Substitutions in a nanobody designed against bacterial HPr

The starting design is a 113-residue nanobody that sits against the phosphocarrier protein HPr, with CDR1 and CDR3 lying along the target's strands and CDR1 and CDR2 reaching a neighboring helix. All structures and binding changes here are computed predictions, not observations.

Target: MREEQVTIKDEFGMHLRSIMSLVEVAKSFKSEIVVQFGDEIADGKSPWALLALGIIAGSKITLRAEGDDENEAMAKLLQLAENNFIRPEESPK

Starting nanobody: QVQLVESGGGLVQPGRSLRLSCAASGYTVRFLTKAWYRQAPGKQRELVASISFEGSTNYADSVKGRFTISRDNGKNTVYLQMNSLKPEDTAVYYCNVGGKFYWGQGTQVTVSS

Structure prediction before any mutation:
């Protein structure tokens, strides 16, 4: 199991586009993914569960990945979080 | 840490009922899929029932119509109502939350003919 904490840098917190980006990355891996915010934990592959967490700007969240590809999953999730949950194909260069 | 504690197992005669409970502590698990698995001696662990965050349920064919999964998010608890028990239902029953992440220690259910 991999576990990493990240800070949400987007001034509007995690909104639907940020959540969908996280979900799309998470679904590309076989590992199970969960997101903890405060005392609640949500399925990292469920947009509705993540939206319900209500993650606000400046919040710390904990990402957990468990599975055969957990190291690759965590690396991509951390890279995504560093890029403000903007996937490369979503941004013009 | 999430801790899961199962209760309600025991020895019962065929045709009787049991209600299993699983209390979660440490963190709130309302946004995770909750499930019951069982493992009979010499067999692989199998899914019995699951309930999603949205309330959608799924059951193994062998228990449909006899078992009902439910939850109480206010008590951070998931239940399994097991009616019309058969000897084939004899197993250790495990509470599961969040897929691979969180498992209870199991509770024995024995249906003696």
């Amino acid at each position: 199991m991999r576990e990493e904490q990240v800070t949400i840098k987007d001034e509007f917190g995690m909104h639907l586009r940020s959540i969908m980006s996280l979900v799309e990355v998470a679904k590309s891996f076989k590992s199970e993914i969960v997101v903890q915010f405060g005392d609640e934990i949500a399925d990292g592959k469920s947009p509705w569960a993540l939206l319900a967490l209500g993650i606000i700007a400046g919040s710390k969240i904990t990402l957990r990945a468990e599975g055969d590809d957990e190291n690759e999953a965590m690396a991509k999730l951390l890279q995504l979080a560093e890029n403000n949950f903007i996937r490369p194909e979503e941004s013009p260069k | 840490q999430v801790q899961l504690v199962e209760s309600g197992g025991g020895l019962v005669q065929p045709g009787r009922s049991l209600r299993l409970s699983c209390a979660a502590s440490g963190y709130t698990v309302r946004f995770l899929t909750k499930a019951w698995y069982r493992q009979a001696p010499g067999k692989q662990r199998e899914l019995v029932a699951s309930i999603s965050f949205e309330g959608s349920t799924n059951y193994a064919d062998s228990v449909k119509g006899r078992f009902t999964i439910s939850r109480d998010n206010g008590k951070n608890t998931v239940y399994l109502q097991m009616n019309s028990l058969k000897p084939e239902d004899t197993a250790v029953y495990y509470c599961n939350v969040g897929g691979k992440f969180y498992w209870g220690q199991g509770t024995q259910v024995t249906v003696s003919s």

Numbering runs sequentially along each chain, without an antibody scheme. In CDR1, Thr28 makes backbone hydrogen bonds with target Asp39 and Ile41, while Phe31 touches target Ala49, Ala52 and Leu53 in the helix. In CDR3, Phe101 lies across target Met1, Glu32 to Val34 and Arg64 to Glu66. Each mutant is built on the baseline, the best design so far, and compared with it.

Judged against the starting design, the p.Tyr27Leu mutant has a firmer predicted hold on HPr. In CDR1, leucine touches the same target residues as tyrosine: Gln36, Asp39 and Ile41. A compact aliphatic side chain may fit better against Ile41, though the contacts alone do not show why. This becomes the baseline.

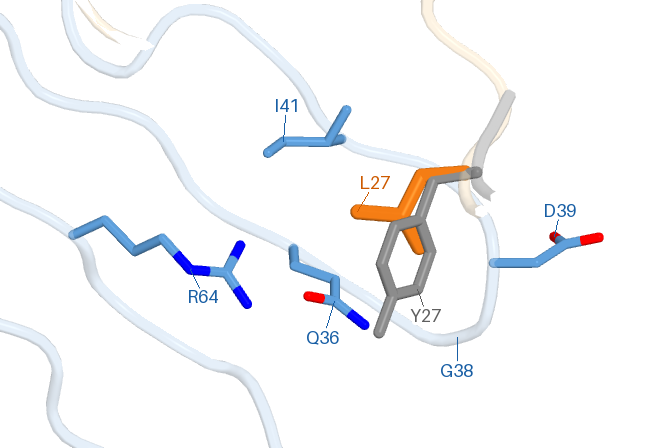
p.Tyr27Leu near target Gln36, Asp39 and Ile41, with the old side chain gray, the new one orange and target residues blue. The close-ups each come from a single predicted structure, whose polar contacts are dashed; the text counts only contacts that most of the models share.

Relative to the baseline, p.Leu32Val is predicted to bind worse. This CDR1 leucine rests on target Ile41, Ala42 and Asp43. The shorter valine no longer reaches Asp43, so it probably covers the strand less fully. Leu32 stays.

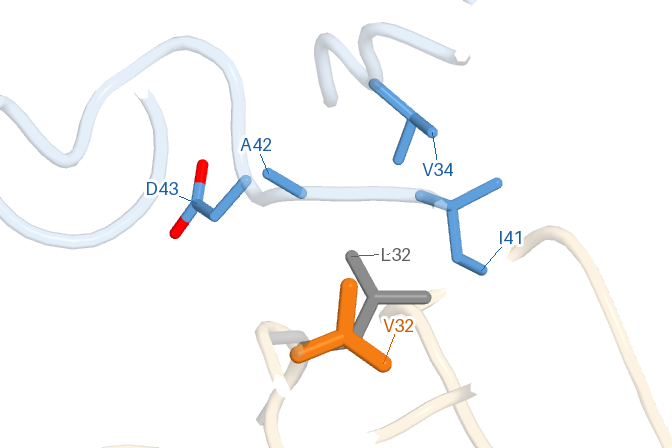
p.Leu32Val beside target Val34, Ile41, Ala42 and Asp43.

With p.Phe101Trp, modelled binding appears greatly diminished. Tryptophan touches the same target residues as the CDR3 phenylalanine, but over in CDR1, Phe31 loses a backbone hydrogen bond with target Asp43. The larger ring may nudge the whole nanobody out of position. Phe101 is kept.

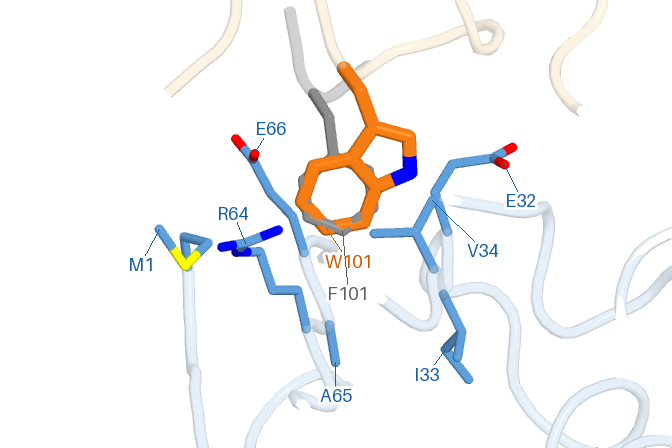
p.Phe101Trp among target Met1, Glu32, Val34, Arg64 and Glu66.

Following p.Val29Leu + p.Lys34Met, the nanobody is expected to bind much more weakly. In the baseline's CDR1, Val29 only grazes target Ile41 and Lys34 has no consistent target contact. The mutant cannot be placed reliably on HPr. Either residue might support the loop's shape, but their effects cannot be separated, and both substitutions are dropped.

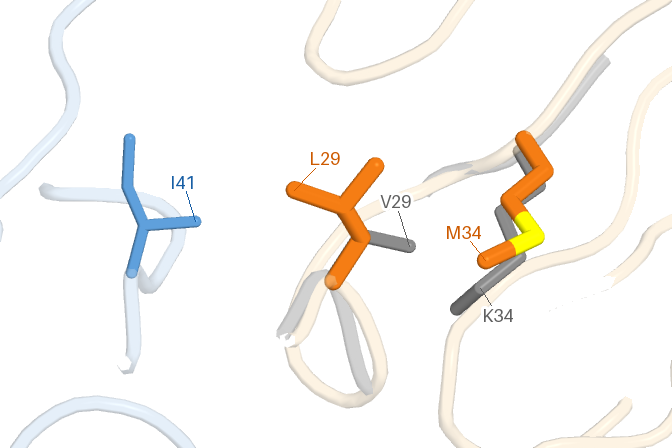
p.Val29Leu + p.Lys34Met, shown with target Ile41.

The p.Leu27Arg + p.Leu32Ala change badly hurts predicted binding. Both leucines pack against target Ile41, and no dependable bound arrangement emerges for the mutant. Charging one position while trimming the other plausibly strips nonpolar cover from that strand, although neither can be blamed alone. Both leucines remain.

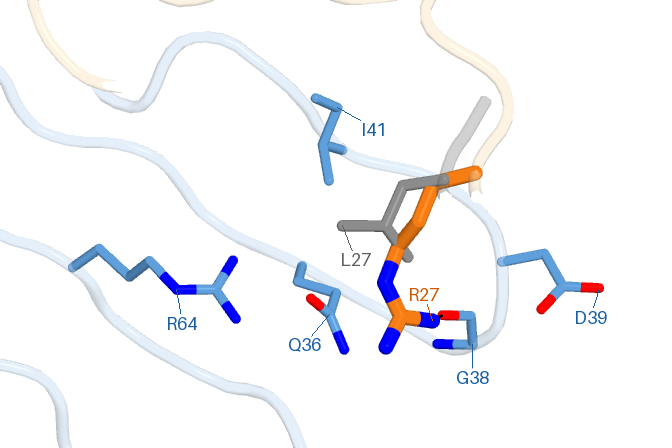
p.Leu27Arg near target Gln36, Asp39 and Ile41.

For p.Gly99Arg, computed binding goes up. The CDR3 glycine hardly meets target Glu32, whereas arginine packs against it and forms a salt bridge. A long, positively charged side chain is a natural partner for that carboxylate, which likely explains the gain. Arg99 joins Leu27 in the baseline.

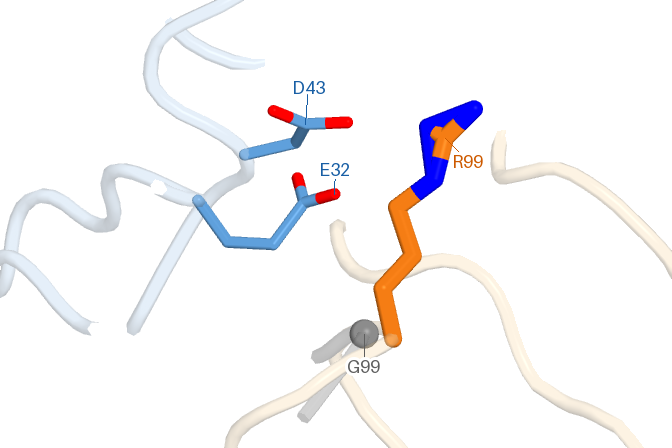
p.Gly99Arg with target Glu32 and Asp43.

Against this baseline, the p.Leu27Lys + p.Leu32Tyr mutant's predicted hold is far looser. Leu27 sits on its usual patch, and Leu32 now touches target Val34 as well as Ile41 to Asp43. The mutant's placement is too uncertain to read contacts from. The charge, the bulky ring or both could be responsible, and the pair is discarded.

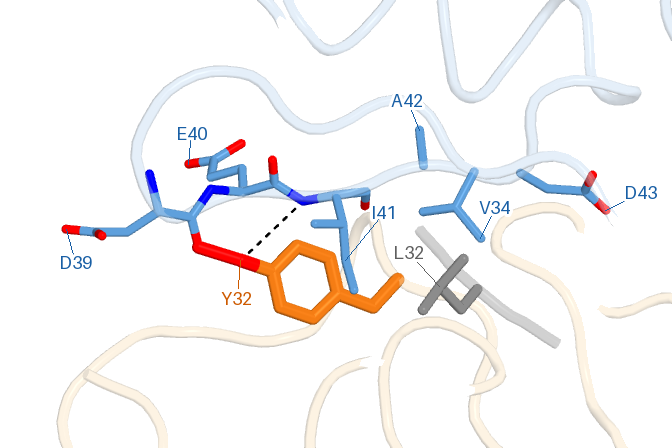
p.Leu32Tyr beside target Val34, Ile41, Ala42 and Asp43.

Compared with the baseline, p.Arg30Gly + p.Lys100Asn is predicted to bind far worse. Glycine removes the salt bridge from CDR1 Arg30 to target Glu40. In CDR3, Lys100 touches target Glu32 and Glu66, while asparagine retains only Glu32. Losing positive charge at both acidic sites is a plausible cause. Neither substitution is kept.

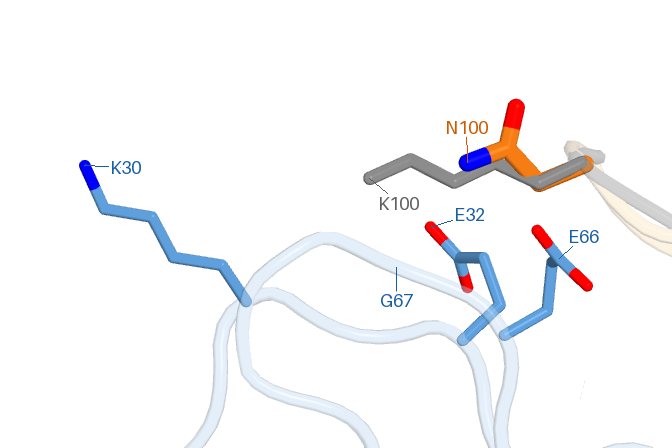
p.Lys100Asn near target Lys30, Glu32 and Glu66.

In the presence of p.Leu27Trp, modelled binding appears reduced. Tryptophan keeps leucine's contacts with target Gln36, Asp39 and Ile41 and also reaches Arg64. Touching more of the target is no guarantee of a better fit, and the ring may be too bulky here. Leu27 stays.

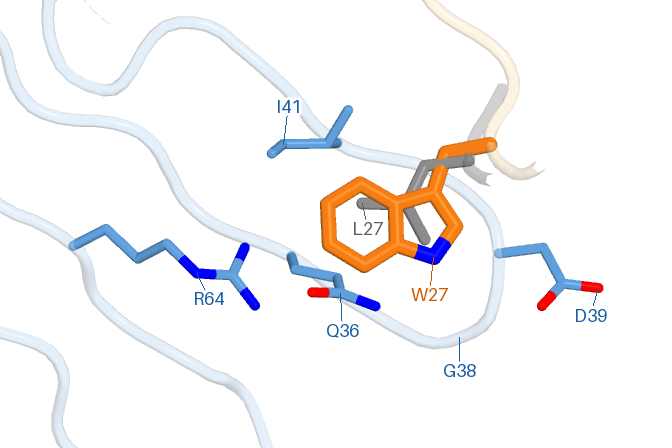
p.Leu27Trp with target Gln36, Asp39, Ile41 and Arg64.

After p.Leu27Val, the nanobody is expected to bind much more weakly. Valine still meets target Asp39 and Ile41 but loses Gln36. Being hydrophobic is apparently not enough, since valine is shorter and branches closer to the backbone. The baseline is unchanged.

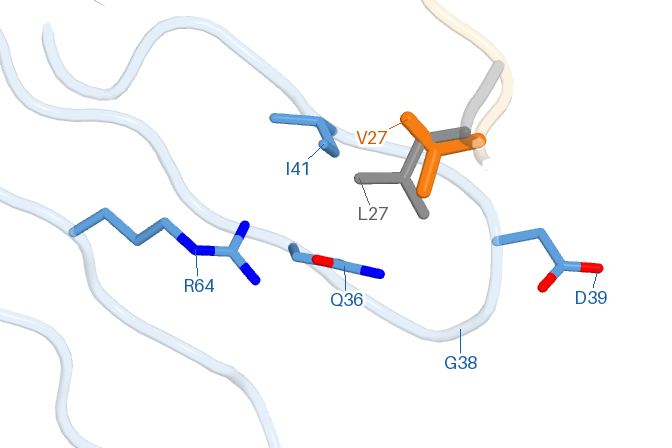
p.Leu27Val near target Gln36, Asp39 and Ile41.

The p.Leu27Met change hurts predicted binding. Methionine matches leucine's contacts, but the neighboring Thr28 loses its backbone hydrogen bond with target Ile41. The flexible, unbranched chain may seat the loop less precisely, so leucine is retained.

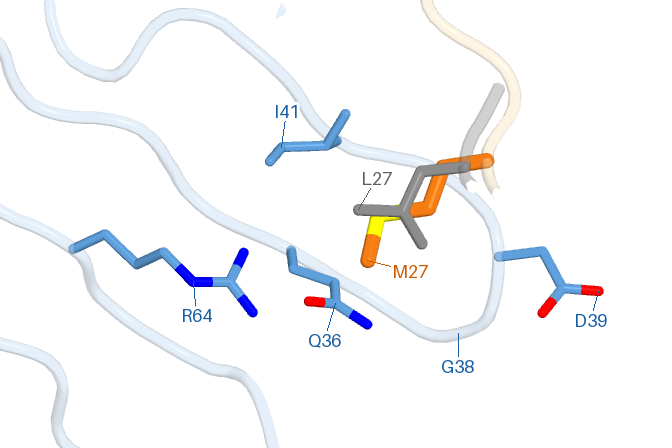
p.Leu27Met beside target Gln36, Asp39 and Ile41.

For p.Lys100Asn alone, computed binding goes down. This time asparagine touches both target Glu32 and Glu66, as lysine does, which points to the lost charge as a likely cause. The drop is smaller than with p.Arg30Gly included, suggesting that Arg30 contributes too. Lys100 stays.

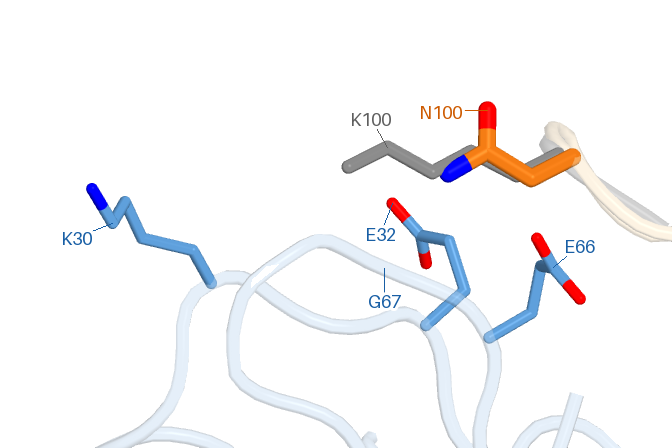
p.Lys100Asn with target Glu32, Glu66 and Gly67.

Judged against the baseline, the p.Arg99Ser mutant has a looser predicted hold. Serine still touches target Glu32 but cannot form the salt bridge. As with glycine, this suggests that proximity is worth less than charge pairing. Arg99 is kept.

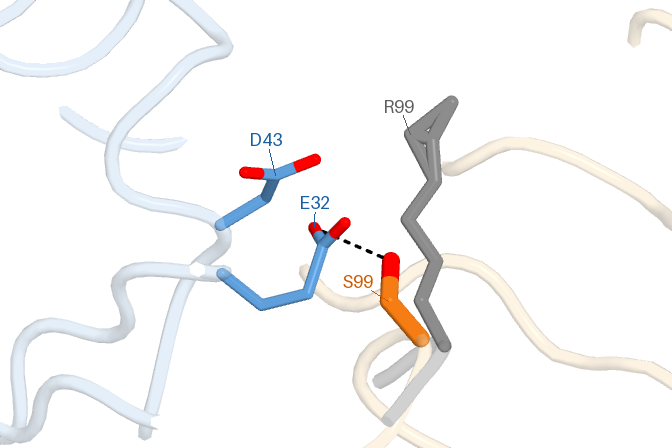
p.Arg99Ser near target Glu32 and Asp43.

Relative to the baseline, p.Leu27Asn is expected to bind worse. Asparagine gives up target Gln36 and Asp39 and touches only Ile41, whose hydrocarbon side chain is probably a poor partner for an amide. The substitution is dropped.

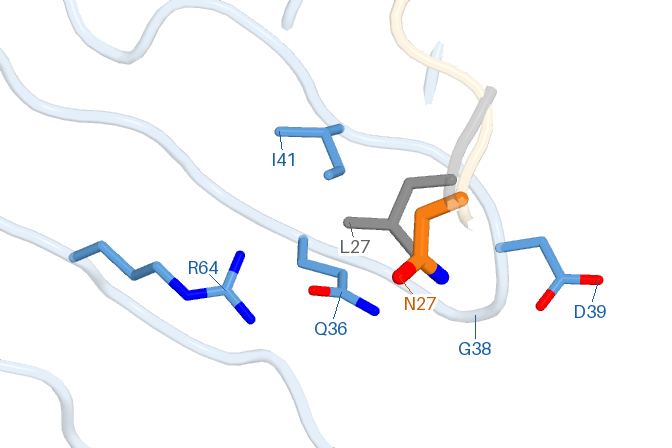
p.Leu27Asn beside target Gln36, Asp39 and Ile41.

With p.Glu54Ser, modelled binding appears diminished. The CDR2 glutamate accepts a hydrogen bond from Ser46 in a target loop. Serine makes no lasting contact, presumably because it is too short to span the gap. Glu54 remains.

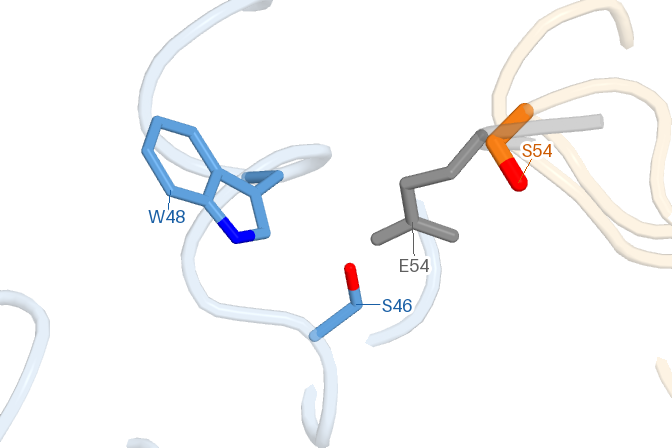
p.Glu54Ser with target Ser46 and Trp48.

Following p.Leu27Tyr + p.Arg99Lys, the nanobody is predicted to bind more weakly. Tyrosine has the same target neighbors as leucine, while lysine touches target Glu32 without arginine's salt bridge. Tyrosine already trailed leucine earlier, so this result cannot establish that lysine itself is harmful. Neither is carried forward.

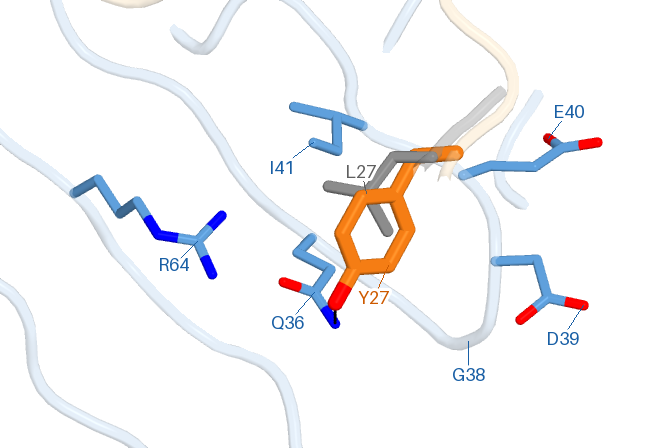
p.Leu27Tyr near target Gln36, Asp39 and Ile41.

The p.Leu32Val change, now made with Arg99 present, is roughly neutral for predicted binding. Valine keeps target Ile41 and Ala42 but loses Val34 and Asp43, and Arg30 loses its salt bridge with target Glu40. The contacts do not explain why this costs so little when the same substitution hurt before. With no gain, Leu32 stays.

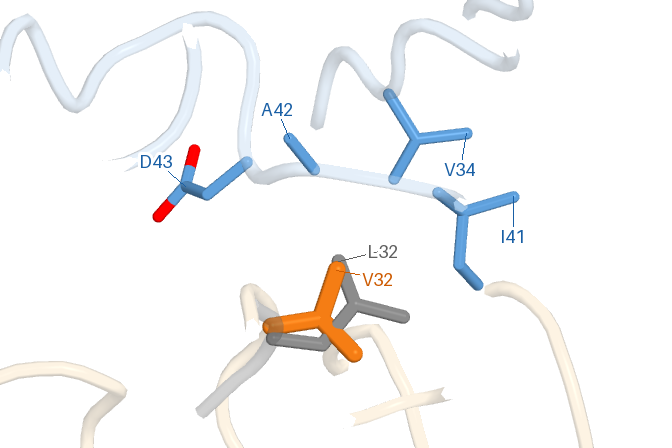
p.Leu32Val with target Val34, Ile41, Ala42 and Asp43.

For p.Thr28Arg + p.Phe53Asn, computed binding goes up. Arg28 preserves threonine's backbone hydrogen bonds with target Asp39 and Ile41, and packs against Asp39 as well as Glu40. In CDR2, Phe53 lies on target Trp48 and Ala49, whereas asparagine only brushes Asp43, Ser46 and Ala49. Positive charge beside acidic residues could help, but neither substitution is tested alone, so the credit belongs to the pair. Both are kept.

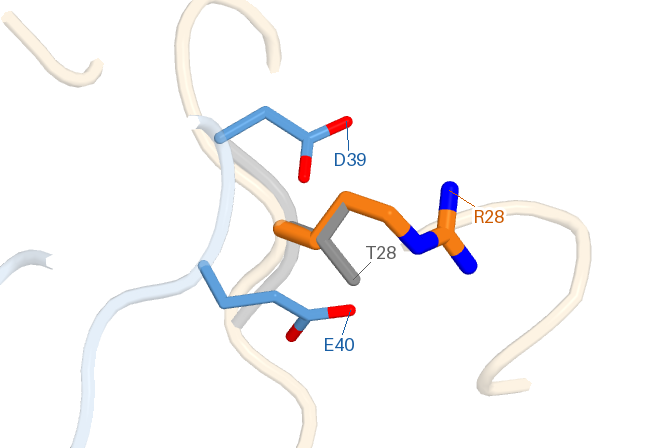
p.Thr28Arg beside target Asp39 and Glu40.

The best design overall is therefore p.Tyr27Leu + p.Thr28Arg + p.Phe53Asn + p.Gly99Arg. It is predicted to bind far better than the start, and its interface is modelled with confidence.

Final nanobody: QVQLVESGGGLVQPGRSLRLSCAASGLRVRFLTKAWYRQAPGKQRELVASISNEGSTNYADSVKGRFTISRDNGKNTVYLQMNSLKPEDTAVYYCNVGRKFYWGQGTQVTVSS

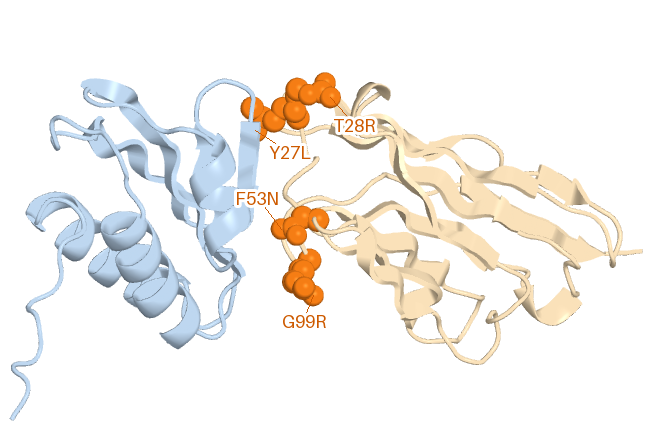
The final complex, with HPr pale blue, the nanobody pale orange and side chains that differ from the start as orange spheres.

For this face of HPr, the predictions favor well-fitted nonpolar side chains flanked by positive charge. On the binder, leucine beats every alternative tried at 27, and Leu32 is the safer choice over valine. Both cover target Ile41. Phenylalanine is preferred to tryptophan at 101, across the target's strands. The backbone hydrogen bonds from residue 28 and Phe31 look worth preserving, as does Phe31's packing against the helix, although Phe31 itself is never substituted.

Around that core, the predictions favor Arg30 by target Glu40, Lys100 by Glu32 and Glu66, and Arg99 by Glu32, though the final model shows Arg99 packing without its salt bridge. Glutamate is preferred to serine at 54, and Arg28 and Asn53 are supported only together. They argue against bulkier rings at 27 or 101, short side chains at 27, replacing both leucines at once, changing Val29 and Lys34 together, and removing positive charge opposite the target's glutamates.